A Minibinder for a Response Regulator Receiver Protein

The surface this binder covers, on a response regulator receiver protein from Roseiflexus, is made of helix faces, neighboring loops and a few strand residues, mixing hydrophobic and charged side chains. The binder is a helical protein of 75 residues. All structures and binding effects described here are computed, not measured.

Target: MDDSTQSALILTVDVNKRNLALLTQVLHQAGYRTLSAATIAALDQALEEPISLALIDVSGFGADIWQRCQRFHERAIPLLVISARQSAALQQASIAYGARGVLVKPVIIRELLGLIRSLLQ

Starting binder: MSFKDVVEELDGLWLLADDDPEKALELLIEAGKNFLKVMRENGINSEEDIEYLKEFMEQFGRLYKRAVEVFLERQ

Folding the sequences together gives this model.
């Protein structure tokens, strides 16, 4: 795998800053670059960057998060959705916005990293 | 402090359970104490309250199990 693959830029979105810090550490150790967003405003700024994959924990965001997810679908950027609960509404929204996967917390880190690697190939 | 606030504390622990399971268990205990405090002060009066109780039970159980599993793998 060449250096350009290791430099893939992953956007992480989560209202909880502890989660963002830990996920950043995990992704950096795996060789990825990261952008973090804890608010819709920060997410909007990050959308101006060349994102390779978006990892979005929708917990704690209102409906506005789904409008932003649509932007990734339109750009053909892989989107992974993380949620505290599985629900029919979550499944419907995830399908409508083209998420490549829906993960219910707690997510096993090794499995998350494997899925990211697979989607970036 | 509300039921919603206590459930949101659990949302912050899913990565910590993998990173530092003992700390995650400590924080789960505190979240349980906080949930009990809210129950005593507010009671459970609405369908919304019942839904938060269910969500708390589900997330607490998953997080506790994950943290213990990670702890045991490290022994």
């Amino acid at each position: 795998m060449d250096d350009s693959t290791q430099s893939a830029l992953i956007l992480t979105v989560d209202v909880n800053k502890r989660n963002l810090a830990l996920l950043t550490q995990v992704l950096h150790q795996a060789g990825y670059r990261t952008l973090s967003a804890a608010t819709i405003a920060a997410l909007d700024q990050a959308l101006e960057e060349p994102i390779s994959l978006a990892l979005i924990d929708v917990s704690g965001f209102g409906a506005d998060i789904w409008q932003r997810c649509q932007r990734f679908h339109e750009r053909a950027i892989p989107l992974l959705v993380i949620s505290a609960r599985q629900s029919a509404a979550l499944q419907q929204a995830s399908i409508a916005y083209g998420a490549r996967g829906v993960l219910v917390k707690p997510v096993i880190i090794r499995e998350l990293l494997g899925l990211i690697r697979s989607l970036l190939q | 402090m509300s039921f919603k606030d206590v459930v949101e504390e659990l949302d912050g622990l899913w990565l910590l359970a993998d990173d530092d399971p003992e700390k995650a268990l400590e924080l789960l205990i505190e979240a349980g104490k906080n949930f009990l405090k809210v129950m005593r002060e507010n009671g459970i009066n609405s369908e919304e309250d019942i839904e938060y109780l269910k969500e708390f039970m589900e997330q607490f159980g998953r997080l506790y199990k994950r943290a213990v599993e990670v702890f045991l793998e490290r022994q």

Each round alters the template, the best design so far. Substitutions always refer to the binder.

What happens with W14Q/E58Y/L63M? On helix 1, W14 lies against the target's N19, I82, K105, P106 and V107; on helix 3, E58 grazes target R85 and L63 grazes target P106. The predicted effect is strongly positive, and this becomes the template. Q14 keeps contact with K105 through V107 and hydrogen-bonds to the V107 backbone, Y58 rests on R85, and M63 stays marginal. Elsewhere, binder E8 and D11 gain hydrogen bonds to target N16 and N19, respectively. New hydrogen bonds and aromatic packing may both help, but no substitution can be credited alone.

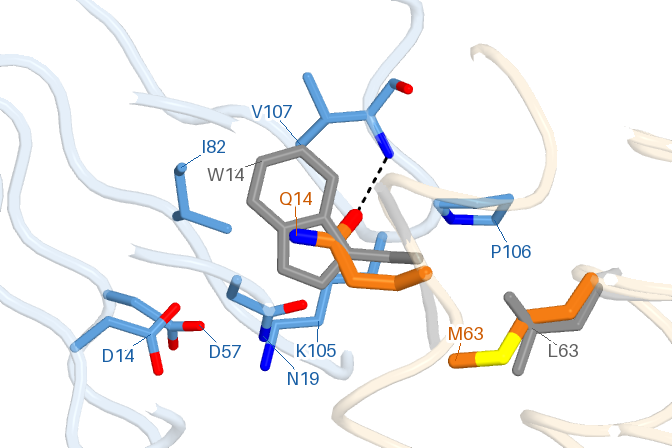
W14Q and L63M near target N19, I82 and K105 through V107, with old side chains gray, new ones orange and target residues blue. Dashes in these pictures mark polar contacts in a single prediction; the discussion ignores those that don't recur across predictions.

What about L15S, where the leucine sits among the target's N19, L22, L23 and V107? It comes out far behind in the prediction. The binder cannot be placed reliably, probably because serine is too small and polar to cover this largely hydrophobic patch.

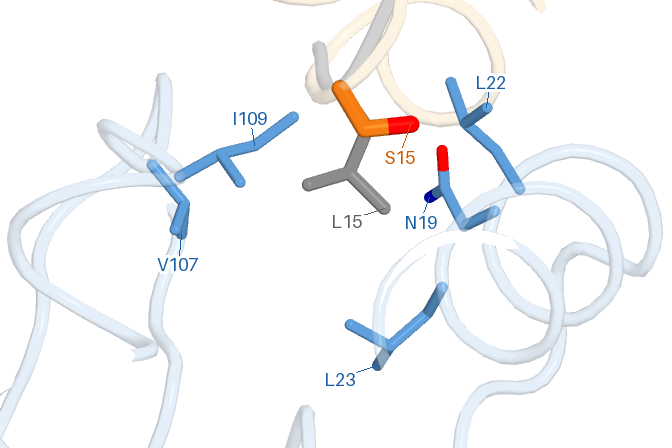
L15S laid onto the template's pose, with target N19, L22, L23 and V107.

How does L15S/L16F fare, also replacing the neighboring leucine that touches target L22? The pair is computed to be very unfavorable. No dependable complex emerges, so a larger hydrophobic neighbor apparently cannot compensate for serine at 15.

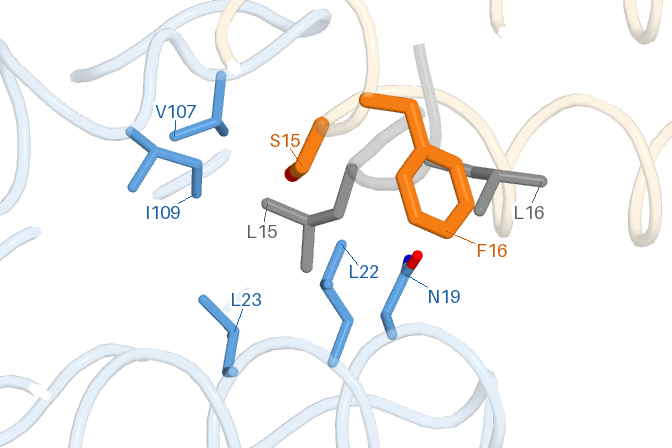
L15S/L16F beside target N19, L22, L23 and V107.

What follows from L13M/L15R, which changes the leucine against target R18 and the one on the hydrophobic patch? The predicted effect is strongly negative, and the binding geometry is uncertain. Burying arginine's charge among leucines is a plausible cost, though M13 may contribute.

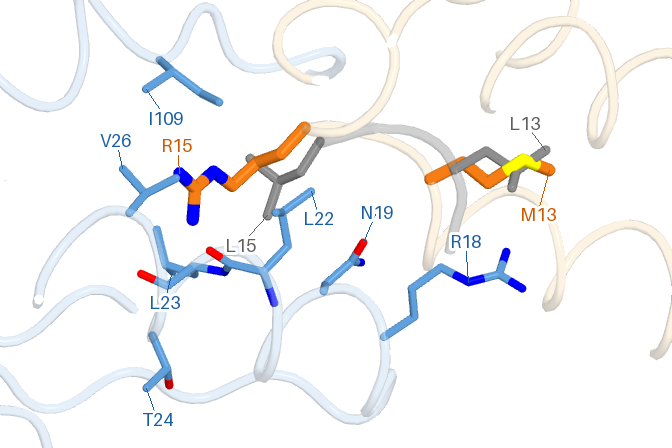
L13M/L15R laid onto the template's pose, with target R18, N19, L22 and L23.

And Q14G/L16F, where the old residues bond to the target's V107 backbone and touch its L22? This falls far behind in the prediction, with no trustworthy placement. Glycine may loosen helix 1 while removing side-chain packing, or phenylalanine may fit poorly.

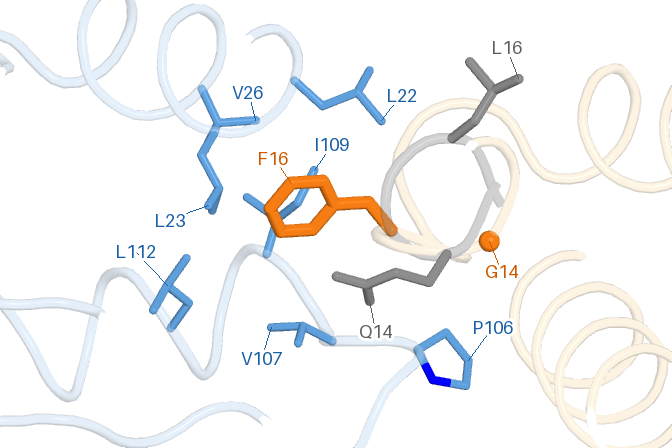
Q14G/L16F near target L22, L23, P106 and V107.

What does L15M/L27I/R62K do? L15 covers the hydrophobic patch, L27 on helix 2 brushes target R18, and R62 on helix 3 lies on target P106 while bonding to the target's K105 backbone. The combination is computed to be highly unfavorable. Without a reliable structure the cause is unclear, but keeping each residue's chemical class evidently does not guarantee a fit.

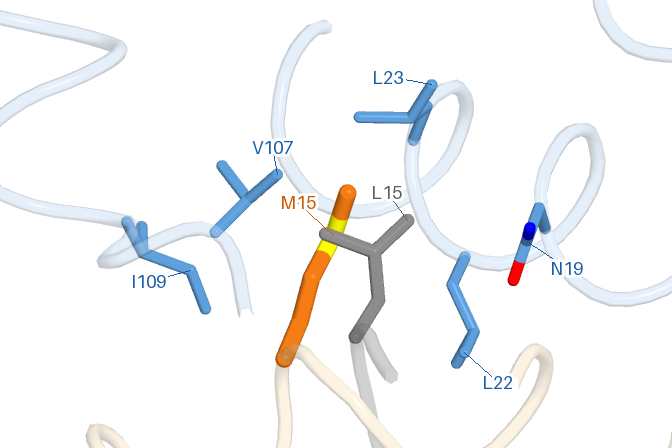
L15M among target N19, L22, L23, V107 and I109.

Where does Q14A/D18E/Y58E land? Q14 meets the target loop at V107, D18 touches target I109 and bonds to its backbone, and Y58 rests on target R85. It lands far behind in the prediction, and its position is unresolved. The longer acid at 18 might misplace a hydrogen bond, and losing the ring at 58 might cost packing.

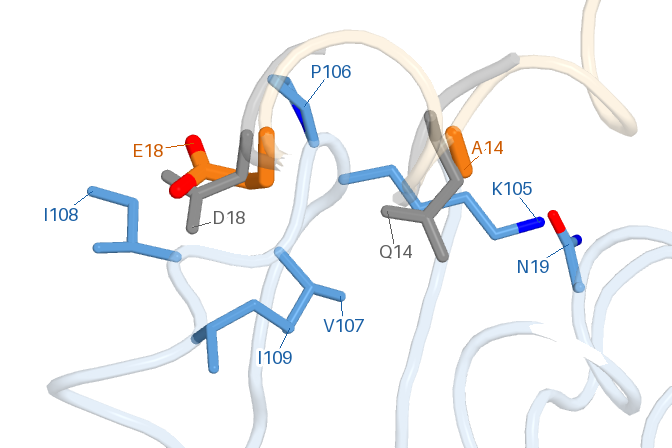
Q14A and D18E beside target N19 and K105 through I109.

Does F71Y matter, at a helix 3 position with no lasting target contact? The predicted effect is neutral, and the template stays. Tyrosine also makes no steady contact, so its hydroxyl presumably has little to offer the interface.

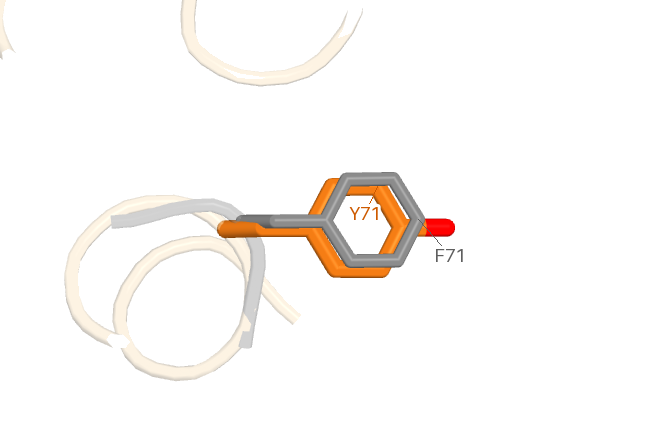
F71Y, with no target residue near enough to draw.

What of D19S/E55Y/R62L? D19 skims the target's L22 and I109, E55 forms a salt bridge with target R85, and R62 bonds to the target's K105 backbone. The variant comes out about level in the prediction and is not kept. S19 remains peripheral, Y55 lies against target A84, and L62 retains contact with target P106 without the hydrogen bond. Binder D11 loses a hydrogen bond to target N19 but also its closeness to the target's acidic D14 and D57. Gains and losses may cancel.

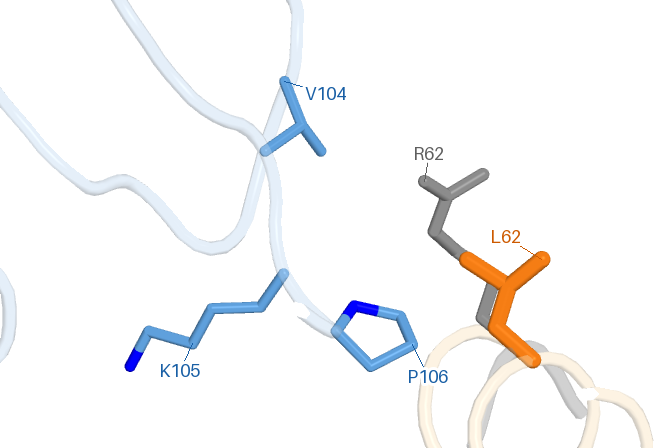
R62L beside target V104, K105 and P106.

What happens with E8H on helix 1, where glutamate has a backbone hydrogen bond with target N16? It is computed to be favorable and joins the template. Histidine preserves that bond and adds packing against target V15 and N16, while binder D11 gains a hydrogen bond to N16. The ring probably covers this loop better, and removing an acid near target D14 may help.

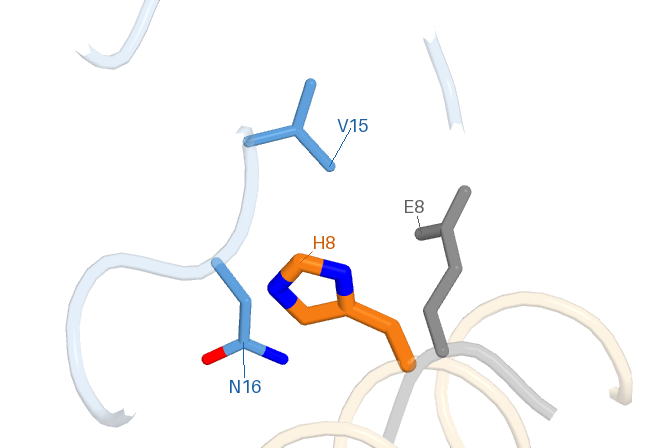
E8H beside target V15 and N16.

How about A31V/M63F, with A31 on helix 2 making no steady target contact and M63 just reaching target P106? The pair comes out ahead in the prediction, and both are carried forward. F63 now presses against the target's K105 and P106, while V31 remains out of contact. An aromatic ring against proline is the likelier explanation, although valine could help within the binder.

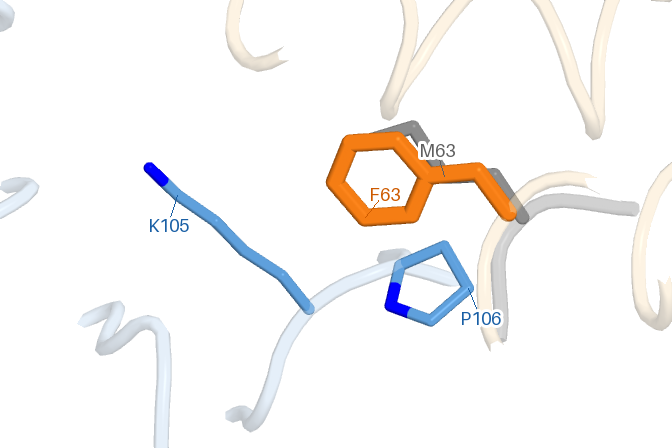
M63F beside target K105 and P106.

What is the effect of L13H/R62Q, given that L13 touches target R18 and R62 engages target K105 and P106? It is strongly negative in the prediction. H13 still meets R18, but Q62 only grazes the loop, without the backbone bond, and binder D19 loses its packing against target L22. Since leucine at 62 is tolerated in an earlier combination without that bond, lost P106 packing may matter more, or histidine may suit position 13 poorly.

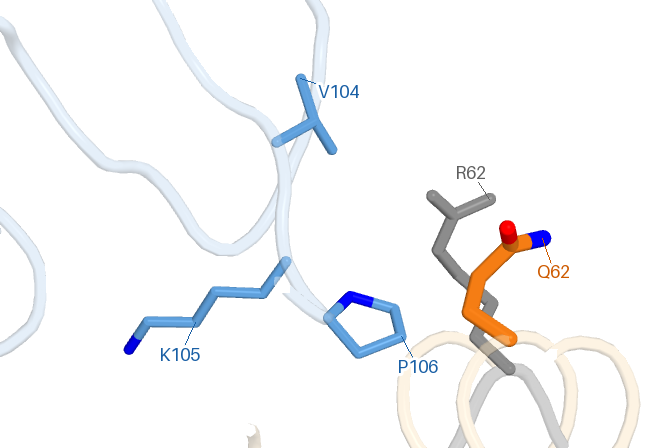
R62Q beside target V104, K105 and P106.

What comes of H8K/Q14A/L16F, at residues touching the target's N16, K105 through V107, and L22, respectively? The set is computed to be very unfavorable, leaving no credible arrangement to inspect. Losing histidine's packing could contribute. Every variant containing L16F has fared badly, though it never appears alone.

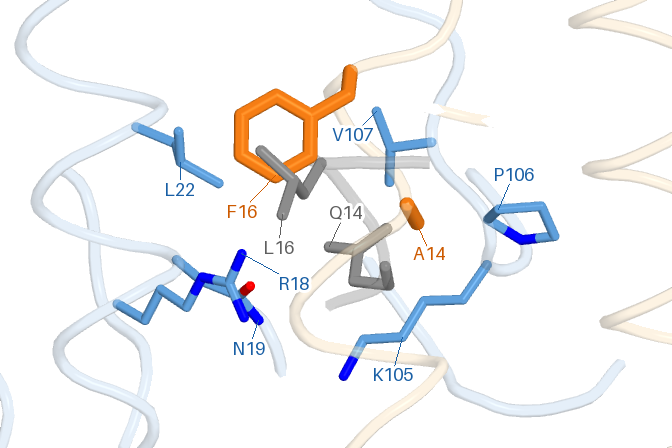
Q14A and L16F near target R18, N19, L22 and K105 through V107.

And Q59K, where the helix 3 glutamine touches target A84 and hydrogen-bonds to its backbone? This substitution alone puts the design far behind in the prediction, with no settled placement. Lysine probably cannot reproduce the amide's fit, and it brings positive charge toward the target's R85 and K105.

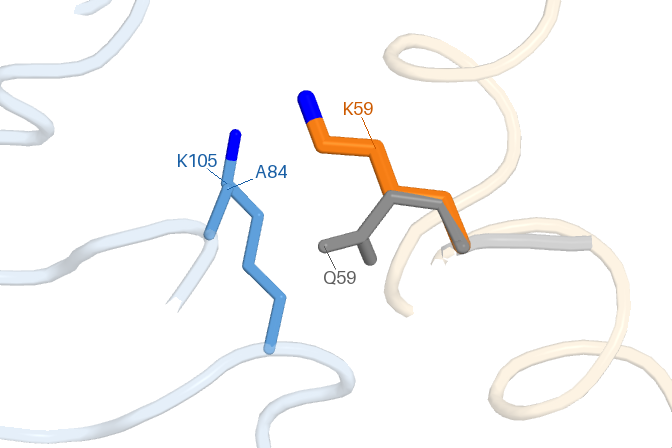
Q59K laid onto the template's pose, with target A84 and K105.

How does Q59H/F63V compare, changing that same glutamine and the ring against target K105 and P106? The predicted effect is sharply negative, and the complex is poorly defined. Histidine may miss the A84 backbone and valine may be too short to reach P106, but their effects cannot be separated.

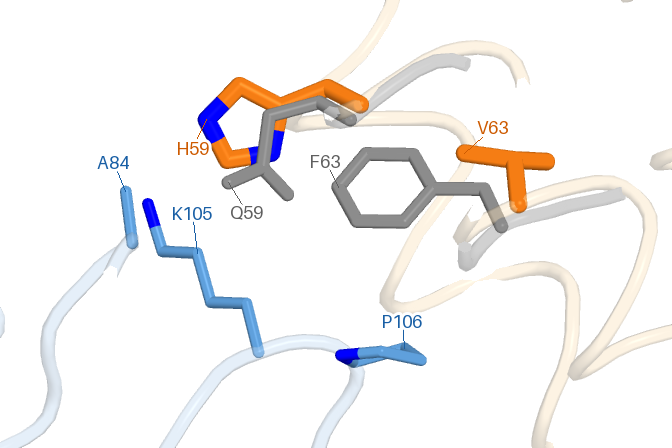
Q59H/F63V laid onto the template's pose, with target A84, K105 and P106.

What does Q14A/L15T/I29E bring? Q14 bonds to the target's V107 backbone, L15 covers the hydrophobic patch, and I29 on helix 2 has no lasting target contact. The prediction is essentially unchanged, so the template stands. A14 touches target K105 and makes a backbone-to-backbone bond with V107, T15 meets target L22 and I109, and E29 stays off the interface. Threonine's methyl group may preserve packing that serine cannot, and alanine at 14 need not be what hurt the earlier combinations.

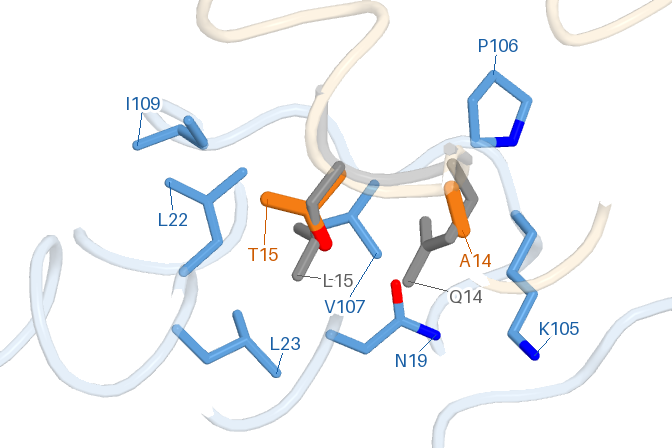
Q14A and L15T near target L22, K105, V107 and I109.

The best design overall carries E8H/W14Q/A31V/E58Y/L63F. It comes out far ahead of the start in the prediction, with a confidently modelled interface.

Final binder: MSFKDVVHELDGLQLLADDDPEKALELLIEVGKNFLKVMRENGINSEEDIEYLKEFMYQFGRFYKRAVEVFLERQ

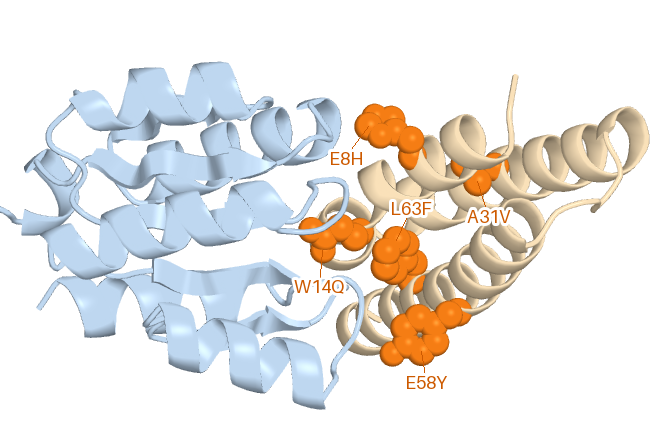
The final complex, with the target pale blue, the binder pale orange and side chains that differ from the start as orange spheres.

What, then, does this target want? The predictions favor a binder whose helices 1 and 3 combine hydrogen bonds to exposed target backbone with close packing. On helix 1, that means histidine at 8 against target N16, aspartate at 11 pairing with target K105, glutamine at 14 and aspartate at 18 reaching the target's V107 and I109 backbones, and leucines at 15 and 16 over target L22. On helix 3, they favor glutamine at 59 for target A84, an acid at 55 and tyrosine at 58 around target R85, and phenylalanine at 63 with arginines at 62 and 66 against target P106.

The predictions most clearly disfavor serine at 15 and lysine at 59. Arginine or methionine at 15, glycine at 14, phenylalanine at 16, histidine at 59 and glutamine or lysine at 62 are suspect, but only from combinations. Alanine at 14, threonine at 15 and leucine at 62 can be tolerated in combinations where each still touches the target.